# A nanobody on the helical face of a NifU C-terminal domain

The surface covered by this nanobody was largely helical, with a hydrophobic middle and polar and acidic residues at its margins. It belonged to the NIF system FeS cluster assembly NifU C-terminal domain-containing protein of a Candidatus Parcubacteria bacterium. All structures and binding outcomes described here were computed rather than measured.

Target sequence: MAKDKLDKILDQIRPALERDGGNLELVKYDKKQGIVEVHFQGACAHCPLADVTLKNLIEAEITSQMPEVKEVRAV

Starting nanobody: QVQLVESVGGLVQPGDSLRLSCAASGPTSKILMMAWFRQVPGKEREFVSHILRKGQTEYADSVEGRFTISRDSAKRTVYLQMNTLAPEDTAAYYCAALTGFSLHVFGEEGYNSWGQGTLVTVSS

Co-folded model of the target and the binder:
């Protein structure tokens, strides 16, 4: 149930990444710690952003819809 | 849908400070980030600063250390404190907001709500 909500949020984000030739995959969701790990495809070579800025944008979007998520990590 | 209104700018002398504010109304809970841009006539709007929903900030190199972006506790008003103003800071300053998600957050194309702009003139 929490994983299904997270997958829907990631699907909302993917179109923006795909427009720039990138993608992301969910690697792990640690519900106990509230930590989401994602892997950015193509090392964000097609994204116009530094990795930190991209992670911060993804984190802000996820936590706005899932307050129980405390942190997003790029792995 | 989100409406943005900037404060009145002004005419100041080199070395002066000025604080701009931008009030947001409408569905403000959907704002992921707010930003300031500026435009000198005949040039593109250039990124000045932004603040994310979680409070992270970024600045253009040309203003870092002199300008500070901040917001009120209700997150409906964003401020730009501009210190040590110089003639090259003369521009129309625009408030912008992003509802939804975008990767182009250092360019004007990354934002979907805009204020009317306010003129700041620094005497030469």
């Amino acid at each position: 149930m929490a994983k299904d909500k997270l997958d829907k949020i990631l699907d909302q984000i993917r179109p923006a990444l795909e427009r720039d030739g990138g993608n992301l995959e969910l690697v792990k969701y640690d519900k106990k710690q509230g930590i989401v790990e994602v892997h950015f495809q193509g090392a964000c070579a097609h994204c116009p952003l530094a990795d930190v800025t991209l992670k911060n944008l993804i984190e802000a979007e996820i936590t706005s819809q899932m307050p129980e998520v405390k942190e997003v990590r790029a792995v | 849908q989100v409406q943005l209104v900037e404060s009145v700018g002004g005419l100041v002398q080199p070395g002066d400070s000025l604080r701009l504010s931008c009030a947001a109304s409408g569905p403000t809970s959907k704002i992921l980030m707010m930003a300031w841009f500026r435009q000198v006539p005949g040039k593109e709007r250039e990124f000045v600063s932004h603040i994310l929903r979680k409070g992270q900030t970024e600045y253009a190199d040309s203003v870092e250390g002199r300008f500070t972006i901040s917001r009120d506790s209700a997150k409906r008003t964003v401020y730009l404190q501009m210190n040590t103003l110089a003639p090259e800071d003369t521009a129309a300053y625009y408030c912008a907001a992003l509802t939804g998600f975008s990767l182009h957050v250092f360019g004007e194309e990354g934002y979907n709500s805009w204020g009317q702009g306010t003129l700041v003139t620094v005497s030469s």

Residues are numbered sequentially along each chain, without an antibody numbering scheme. In the starting model, the binder's CDR1 and CDR2 lay along the target helix running from Thr53 to Ser64, while CDR3 bridged that helix and a second one bearing Ile13, Ala16 and Leu17. Every swap was made in the binder, and each design was built from and compared with the best design so far.

## The margins of the interface

With Leu103Ser, predicted binding suffered. This CDR3 leucine had rested against target Ala16 and Leu17, whereas serine hydrogen-bonded to target Asp20. That bond and new contacts elsewhere apparently did not repay the loss of hydrophobic bulk.

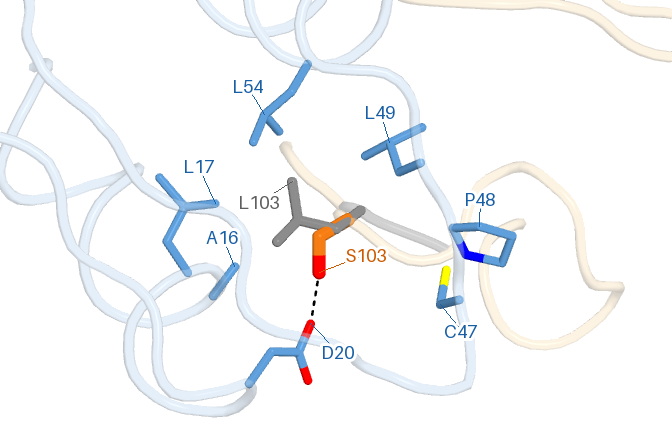
Leu103Ser near target Ala16, Leu17 and Asp20, with the old side chain in gray, the new one in orange and target residues in blue. Only one of the repeated predictions is pictured each time, with dashes for its possible hydrogen bonds; the text counts only contacts that most of the models share.

When Lys54Glu was applied, the modelled hold on the target weakened greatly. The CDR2 lysine had formed a salt bridge with target Glu59 and touched Ala60. The variant could not be placed reliably, plausibly because like charges now faced each other.

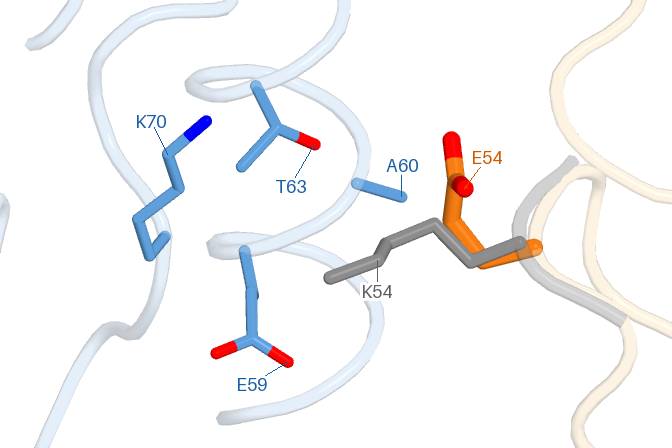
Lys54Glu beside target Glu59, Ala60, Thr63 and Lys70.

The combination of Met33Glu, Lys54Arg and Phe106Leu was predicted to destabilize the complex severely. Originally, Met33 in CDR1 had grazed target Leu57, Lys54 had paired with target Glu59, and Phe106 in CDR3 had leaned on target Thr53. Arginine preserved the positive charge, but with two other swaps and no dependable model, its own effect was unknown.

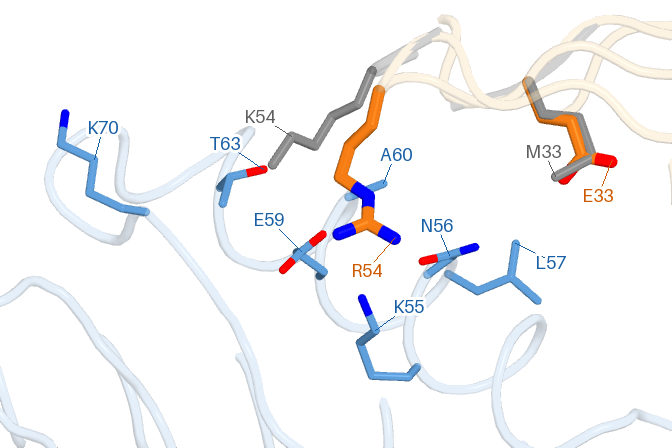
Lys54Arg and Met33Glu, laid onto the earlier design's pose, near target Leu57, Glu59 and Ala60.

For Lys54Phe, computed binding declined, and the binder's position became uncertain. A neutral ring could not pair with target Glu59. The penalty was smaller than with glutamate, as would be expected if losing an attraction cost less than replacing it with a repulsion.

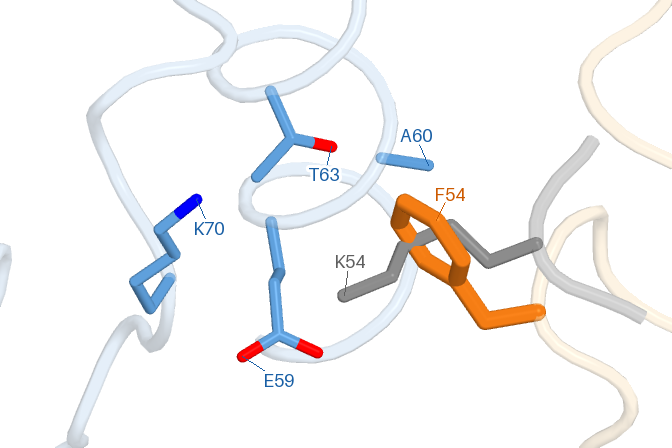
Lys54Phe near target Glu59, Ala60 and Thr63.

Under Glu58Met, the association was expected to weaken. This CDR2 position traded a hydrogen bond to target Thr53 for nonpolar contact with target Leu49 and Val52. Binder His50 took up bonding to Thr53, but binder Leu32, Arg53 and Phe101 lost touch with target Ala60, Ser64 and Ala16, respectively. The glutamate may have helped to seat the whole binder.

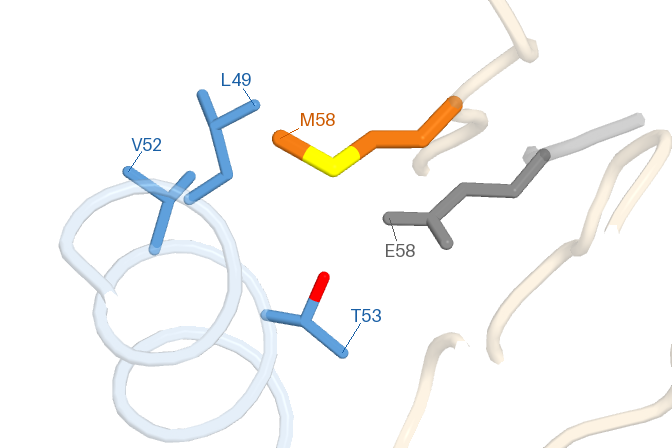
Glu58Met beside target Leu49, Val52 and Thr53.

## The loops around target Leu57

Met33Lys strongly destabilized the predicted complex. Methionine had only brushed target Leu57, yet the lysine variant had no trustworthy placement. Together with the earlier design containing Glu33, this suggested that charge was poorly tolerated beside the hydrophobic middle of the site.

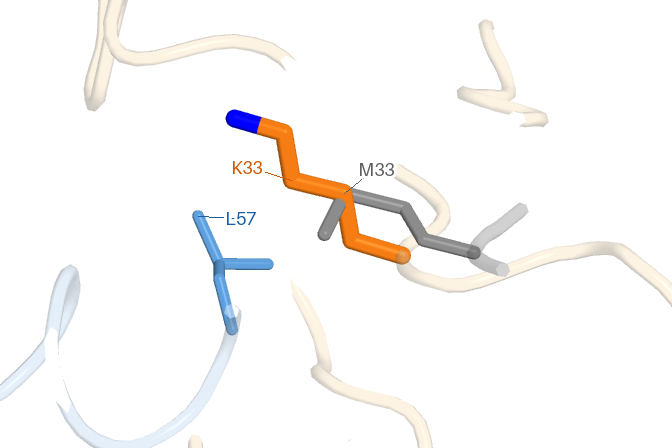
Met33Lys next to target Leu57.

With Arg53Val, Ser102Lys and Leu103Val together, modelled binding fell. In the binder, Arg53 of CDR2 had reached target Ser64, Ser102 had skimmed target Leu57, and Leu103 had covered target Ala16 and Leu17. Shorter side chains or the added charge near Leu57 could have been responsible, but the uncertain model did not distinguish them.

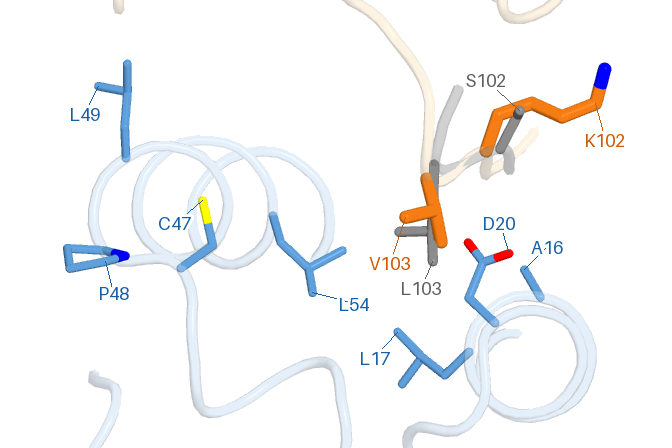
Leu103Val and Ser102Lys, with target Ala16, Leu17, Asp20 and Leu49.

When Phe106Asn was introduced, predicted attachment weakened sharply and no clear arrangement emerged. The ring had lain against target Thr53. Although asparagine can form hydrogen bonds, it probably offered too little surface to replace an aromatic side chain.

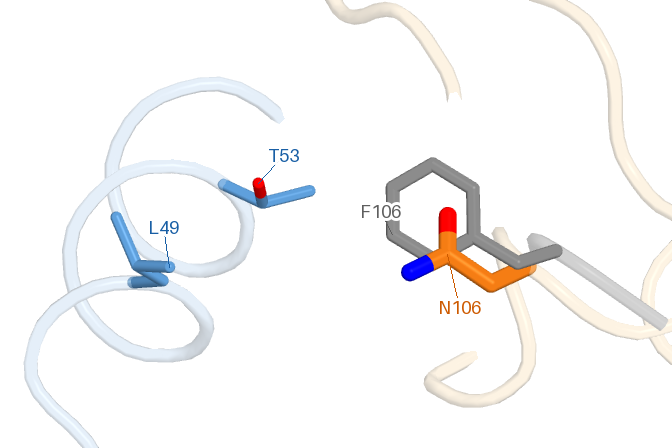
Phe106Asn near target Leu49 and Thr53.

Leu32Ile, Lys54Pro and Gly100Arg jointly made the computed complex less stable and left its geometry in doubt. Binder Leu32 had touched target Ala60, and Gly100 had lain just within reach of target Glu61. Arginine might have complemented that glutamate, but proline removed the charge facing target Glu59 and would have constrained CDR2. No single swap could be blamed.

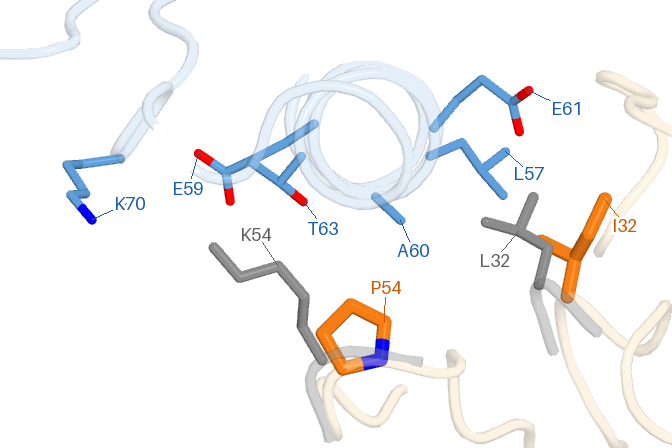
Leu32Ile and Lys54Pro along target Leu57, Glu59, Ala60 and Glu61.

In the case of Leu32Trp, predicted binding suffered badly. The CDR1 leucine had sat against target Ala60, where the helix may have left too little room for an indole ring. The variant's position was too uncertain to confirm a clash.

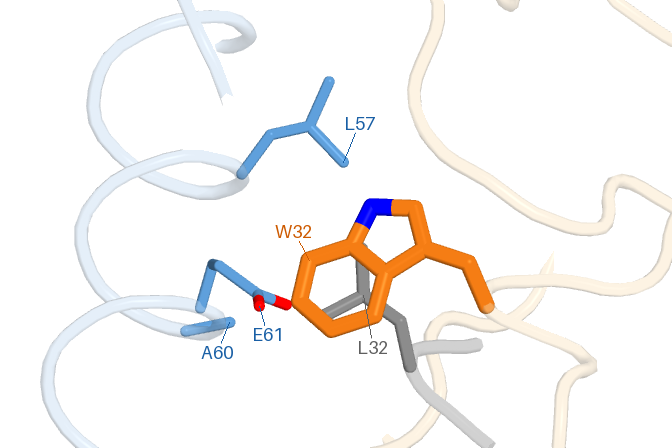
Leu32Trp facing target Leu57, Ala60 and Glu61.

Once Val105Trp was made, the modelled interaction became much weaker, with no settled binding position. This CDR3 valine had pressed directly on target Leu57. Tryptophan kept the site hydrophobic, so size or shape was the likelier difficulty.

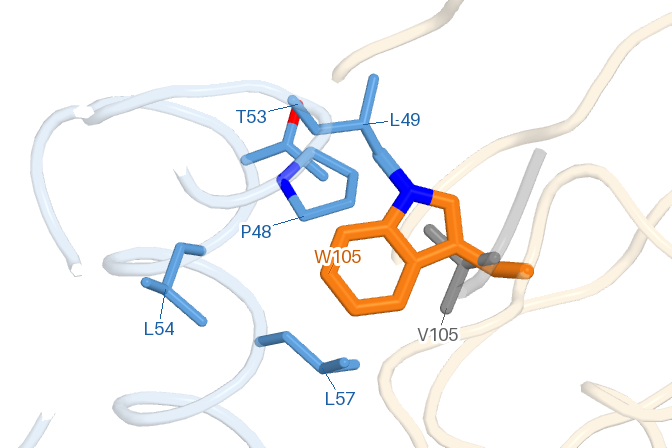
Val105Trp among target Leu49, Thr53, Leu54 and Leu57.

## CDR2 and CDR3 along the main helix

Leu52Phe was predicted to stabilize the complex greatly. The CDR2 leucine had contacted target Asn56 and Leu57, and phenylalanine kept both while extending to target Thr53. Binder Leu32, Arg53 and Lys54 also gained contact with target Glu61, Ala60 and Thr63, respectively, suggesting that the flat ring settled the loops more closely along the helix. The swap was carried forward, and this became the best design so far.

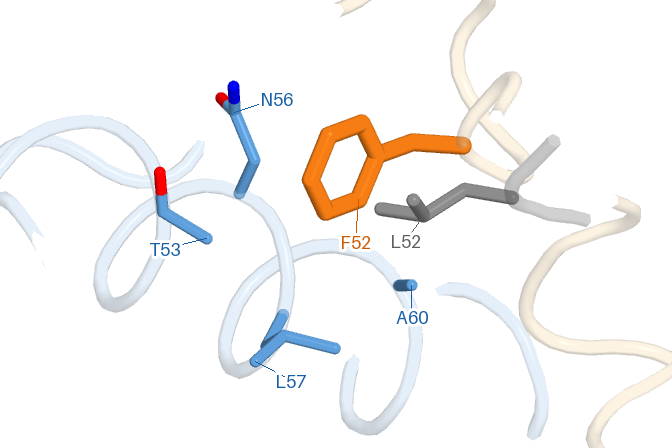
Leu52Phe against target Thr53, Asn56, Leu57 and Ala60.

For Phe52Ser with Arg53Phe and Ser102Ala, computed binding dropped steeply. The design gave up the new ring and the arginine that had spanned target Ala60 and Ser64, besides altering a marginal contact with target Leu57. Loss of the ring was a plausible cause, though the swaps were not separated and the model was unreliable.

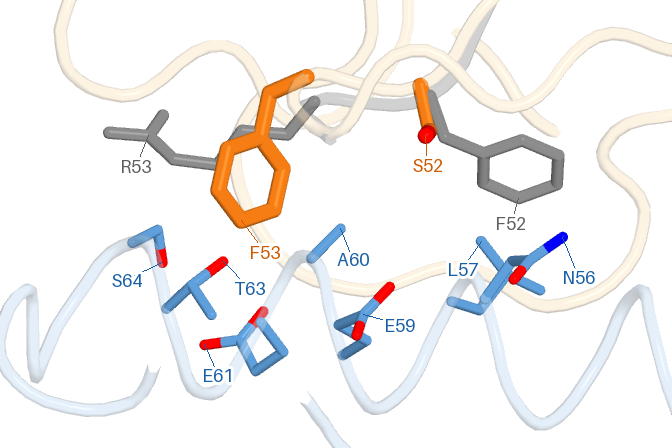
Arg53Phe and Phe52Ser, laid onto the earlier design's pose, near target Asn56, Leu57, Ala60 and Ser64.

When Phe52Tyr, Leu98Asn and Phe101Tyr were combined, the predicted association weakened markedly and could not be positioned with confidence. In CDR3, Phe101 had nestled among target Ile13, Ala16, Leu57, Ile58 and Glu61, and Leu98 had grazed Leu57. All three swaps added polar groups near that leucine, perhaps without partners to compensate for their burial.

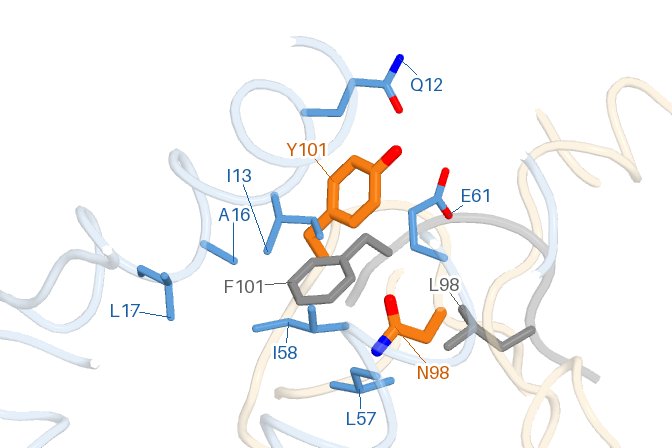
Phe101Tyr and Leu98Asn, with target Ile13, Ala16, Leu57, Ile58 and Glu61.

Phe52Ala, Phe101Val and Leu103Glu together severely destabilized the modelled complex, leaving no credible arrangement. Both rings bordering target Leu57 were replaced by smaller groups, and a charge took the place of the leucine that now touched target Ala16 and Leu49. The combined loss of hydrophobic surface probably mattered.

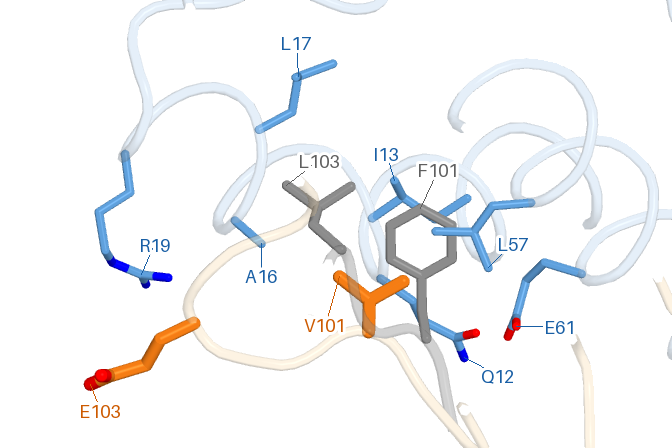
Phe101Val and Leu103Glu near target Ile13, Ala16, Leu17 and Leu57.

With Leu98Ile alone, predicted binding worsened. The faint contact with target Leu57 gave way to no consistent contact, and binder Lys54 lost a hydrogen bond that the best design so far made to the backbone of target Lys70. Branching nearer the backbone may have shifted CDR3, but the contacts did not establish a cause.

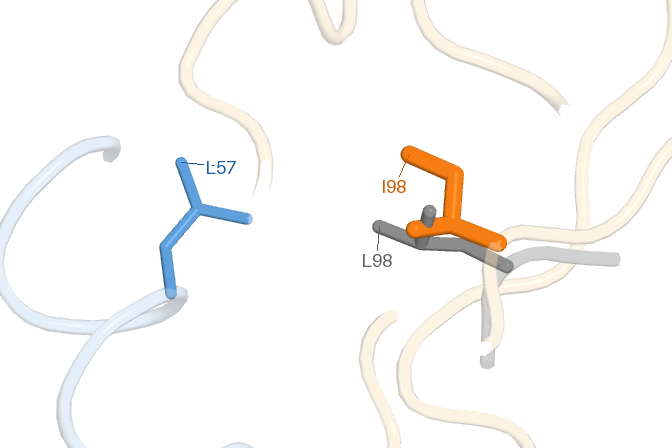
Leu98Ile near target Leu57.

When Gln56Leu, Phe101Trp and Leu103Ile were applied, the expected interaction weakened considerably. Binder Gln56 in CDR2 had hydrogen-bonded to target Asn56 and Glu59, whereas leucine merely touched target Val52 and Asn56. Binder Ile103 met target Asp20 in place of Ala16 and Leu49, and Lys54 lost target Thr63. Trp101 retained the phenylalanine's contacts, adding target Leu17 and a hydrogen bond to the backbone of Ile13. Any benefit from the larger ring was apparently outweighed.

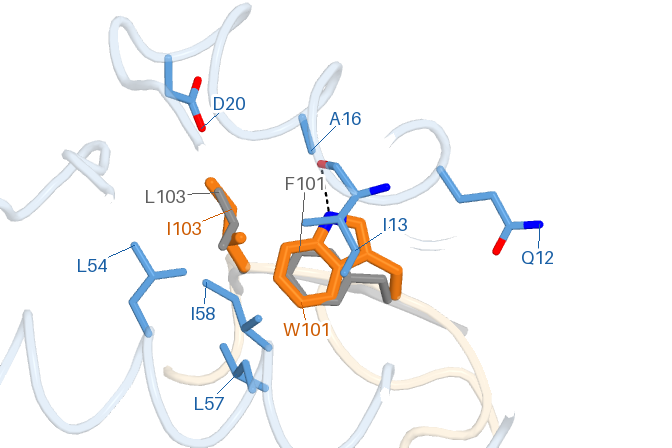
Phe101Trp and Leu103Ile, with target Ile13, Ala16, Asp20, Leu57 and Ile58.

The set of Phe52Leu, Glu58Tyr and Leu98Val was computed to destabilize the complex greatly, and its placement was unresolved. It removed the glutamate bonded to target Thr53 and shortened a side chain near target Leu57. It also undid the favorable Leu52Phe swap, which could itself have explained much of the decline.

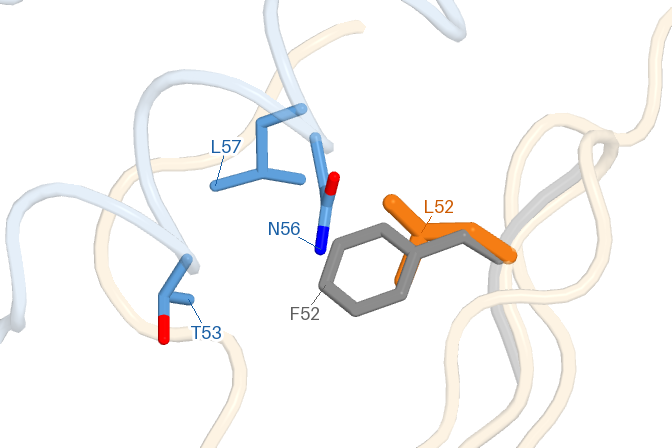
Phe52Leu, laid onto the earlier design's pose, beside target Thr53, Asn56 and Leu57.

With Met33Ile, Leu98Met and Phe106Tyr, predicted binding improved, and all three swaps were carried forward. Binder Ile33 made firmer contact with target Leu57 than methionine had, while Met98 still only skimmed it. Tyr106 stayed against target Leu49 and now hydrogen-bonded to target Thr53. Meanwhile, binder Phe52 lost contact with Thr53, and Lys54 lost its bond to the target Lys70 backbone. Closer packing and the new hydrogen bond were both plausible contributors, but neither was tested alone.

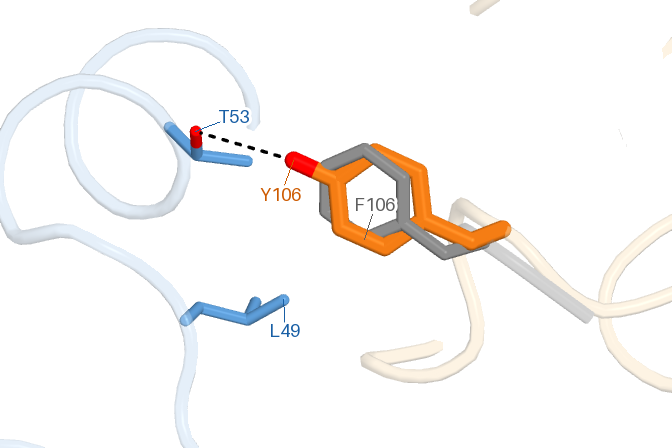
Phe106Tyr beside target Leu49 and Thr53.

## The interface as a whole

The best design overall carried Met33Ile, Leu52Phe, Leu98Met and Phe106Tyr. It was predicted to bind far better than the starting nanobody, and its interface was modelled with confidence.

Final nanobody: QVQLVESVGGLVQPGDSLRLSCAASGPTSKILIMAWFRQVPGKEREFVSHIFRKGQTEYADSVEGRFTISRDSAKRTVYLQMNTLAPEDTAAYYCAAMTGFSLHVYGEEGYNSWGQGTLVTVSS

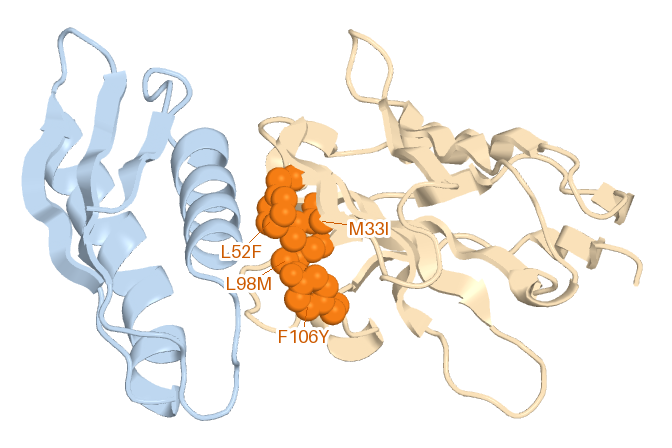
The whole final complex, with the target in pale blue, the binder in pale orange and the side chains that differ from the start as orange spheres.

The predictions favored a close-fitting hydrophobic collar around target Leu57, formed by binder Ile33, Phe52, Phe101 and Val105. The ring at position 52 gave the only gain traceable to a single swap. Phe101 also reached across to target Ile13 and Ala16, with Leu103 covering Ala16, Leu17 and Cys47. Near target Leu49 and Thr53, they favored an aromatic residue at binder position 106, with tyrosine able to add a hydrogen bond.

At the margins, they favored binder Glu58 bonded to target Thr53 and Lys54 beside target Glu59, although the final model showed the lysine resting against Glu59 and Thr63 without the original salt bridge. Binder Gln56 supplied hydrogen bonds to target Asn56 and Glu59, while Leu32 and Arg53 covered the helix from Ala60 to Ser64.

The predictions argued against charge at binder position 33, an acidic or bulky neutral residue at 54, methionine at 58, isoleucine at 98, tryptophan at 32 or 105, and small polar side chains at 103 or 106. Added bulk was favored only where it appeared to fit, and a new hydrogen bond was no assurance of better predicted binding when hydrophobic contact was given up for it.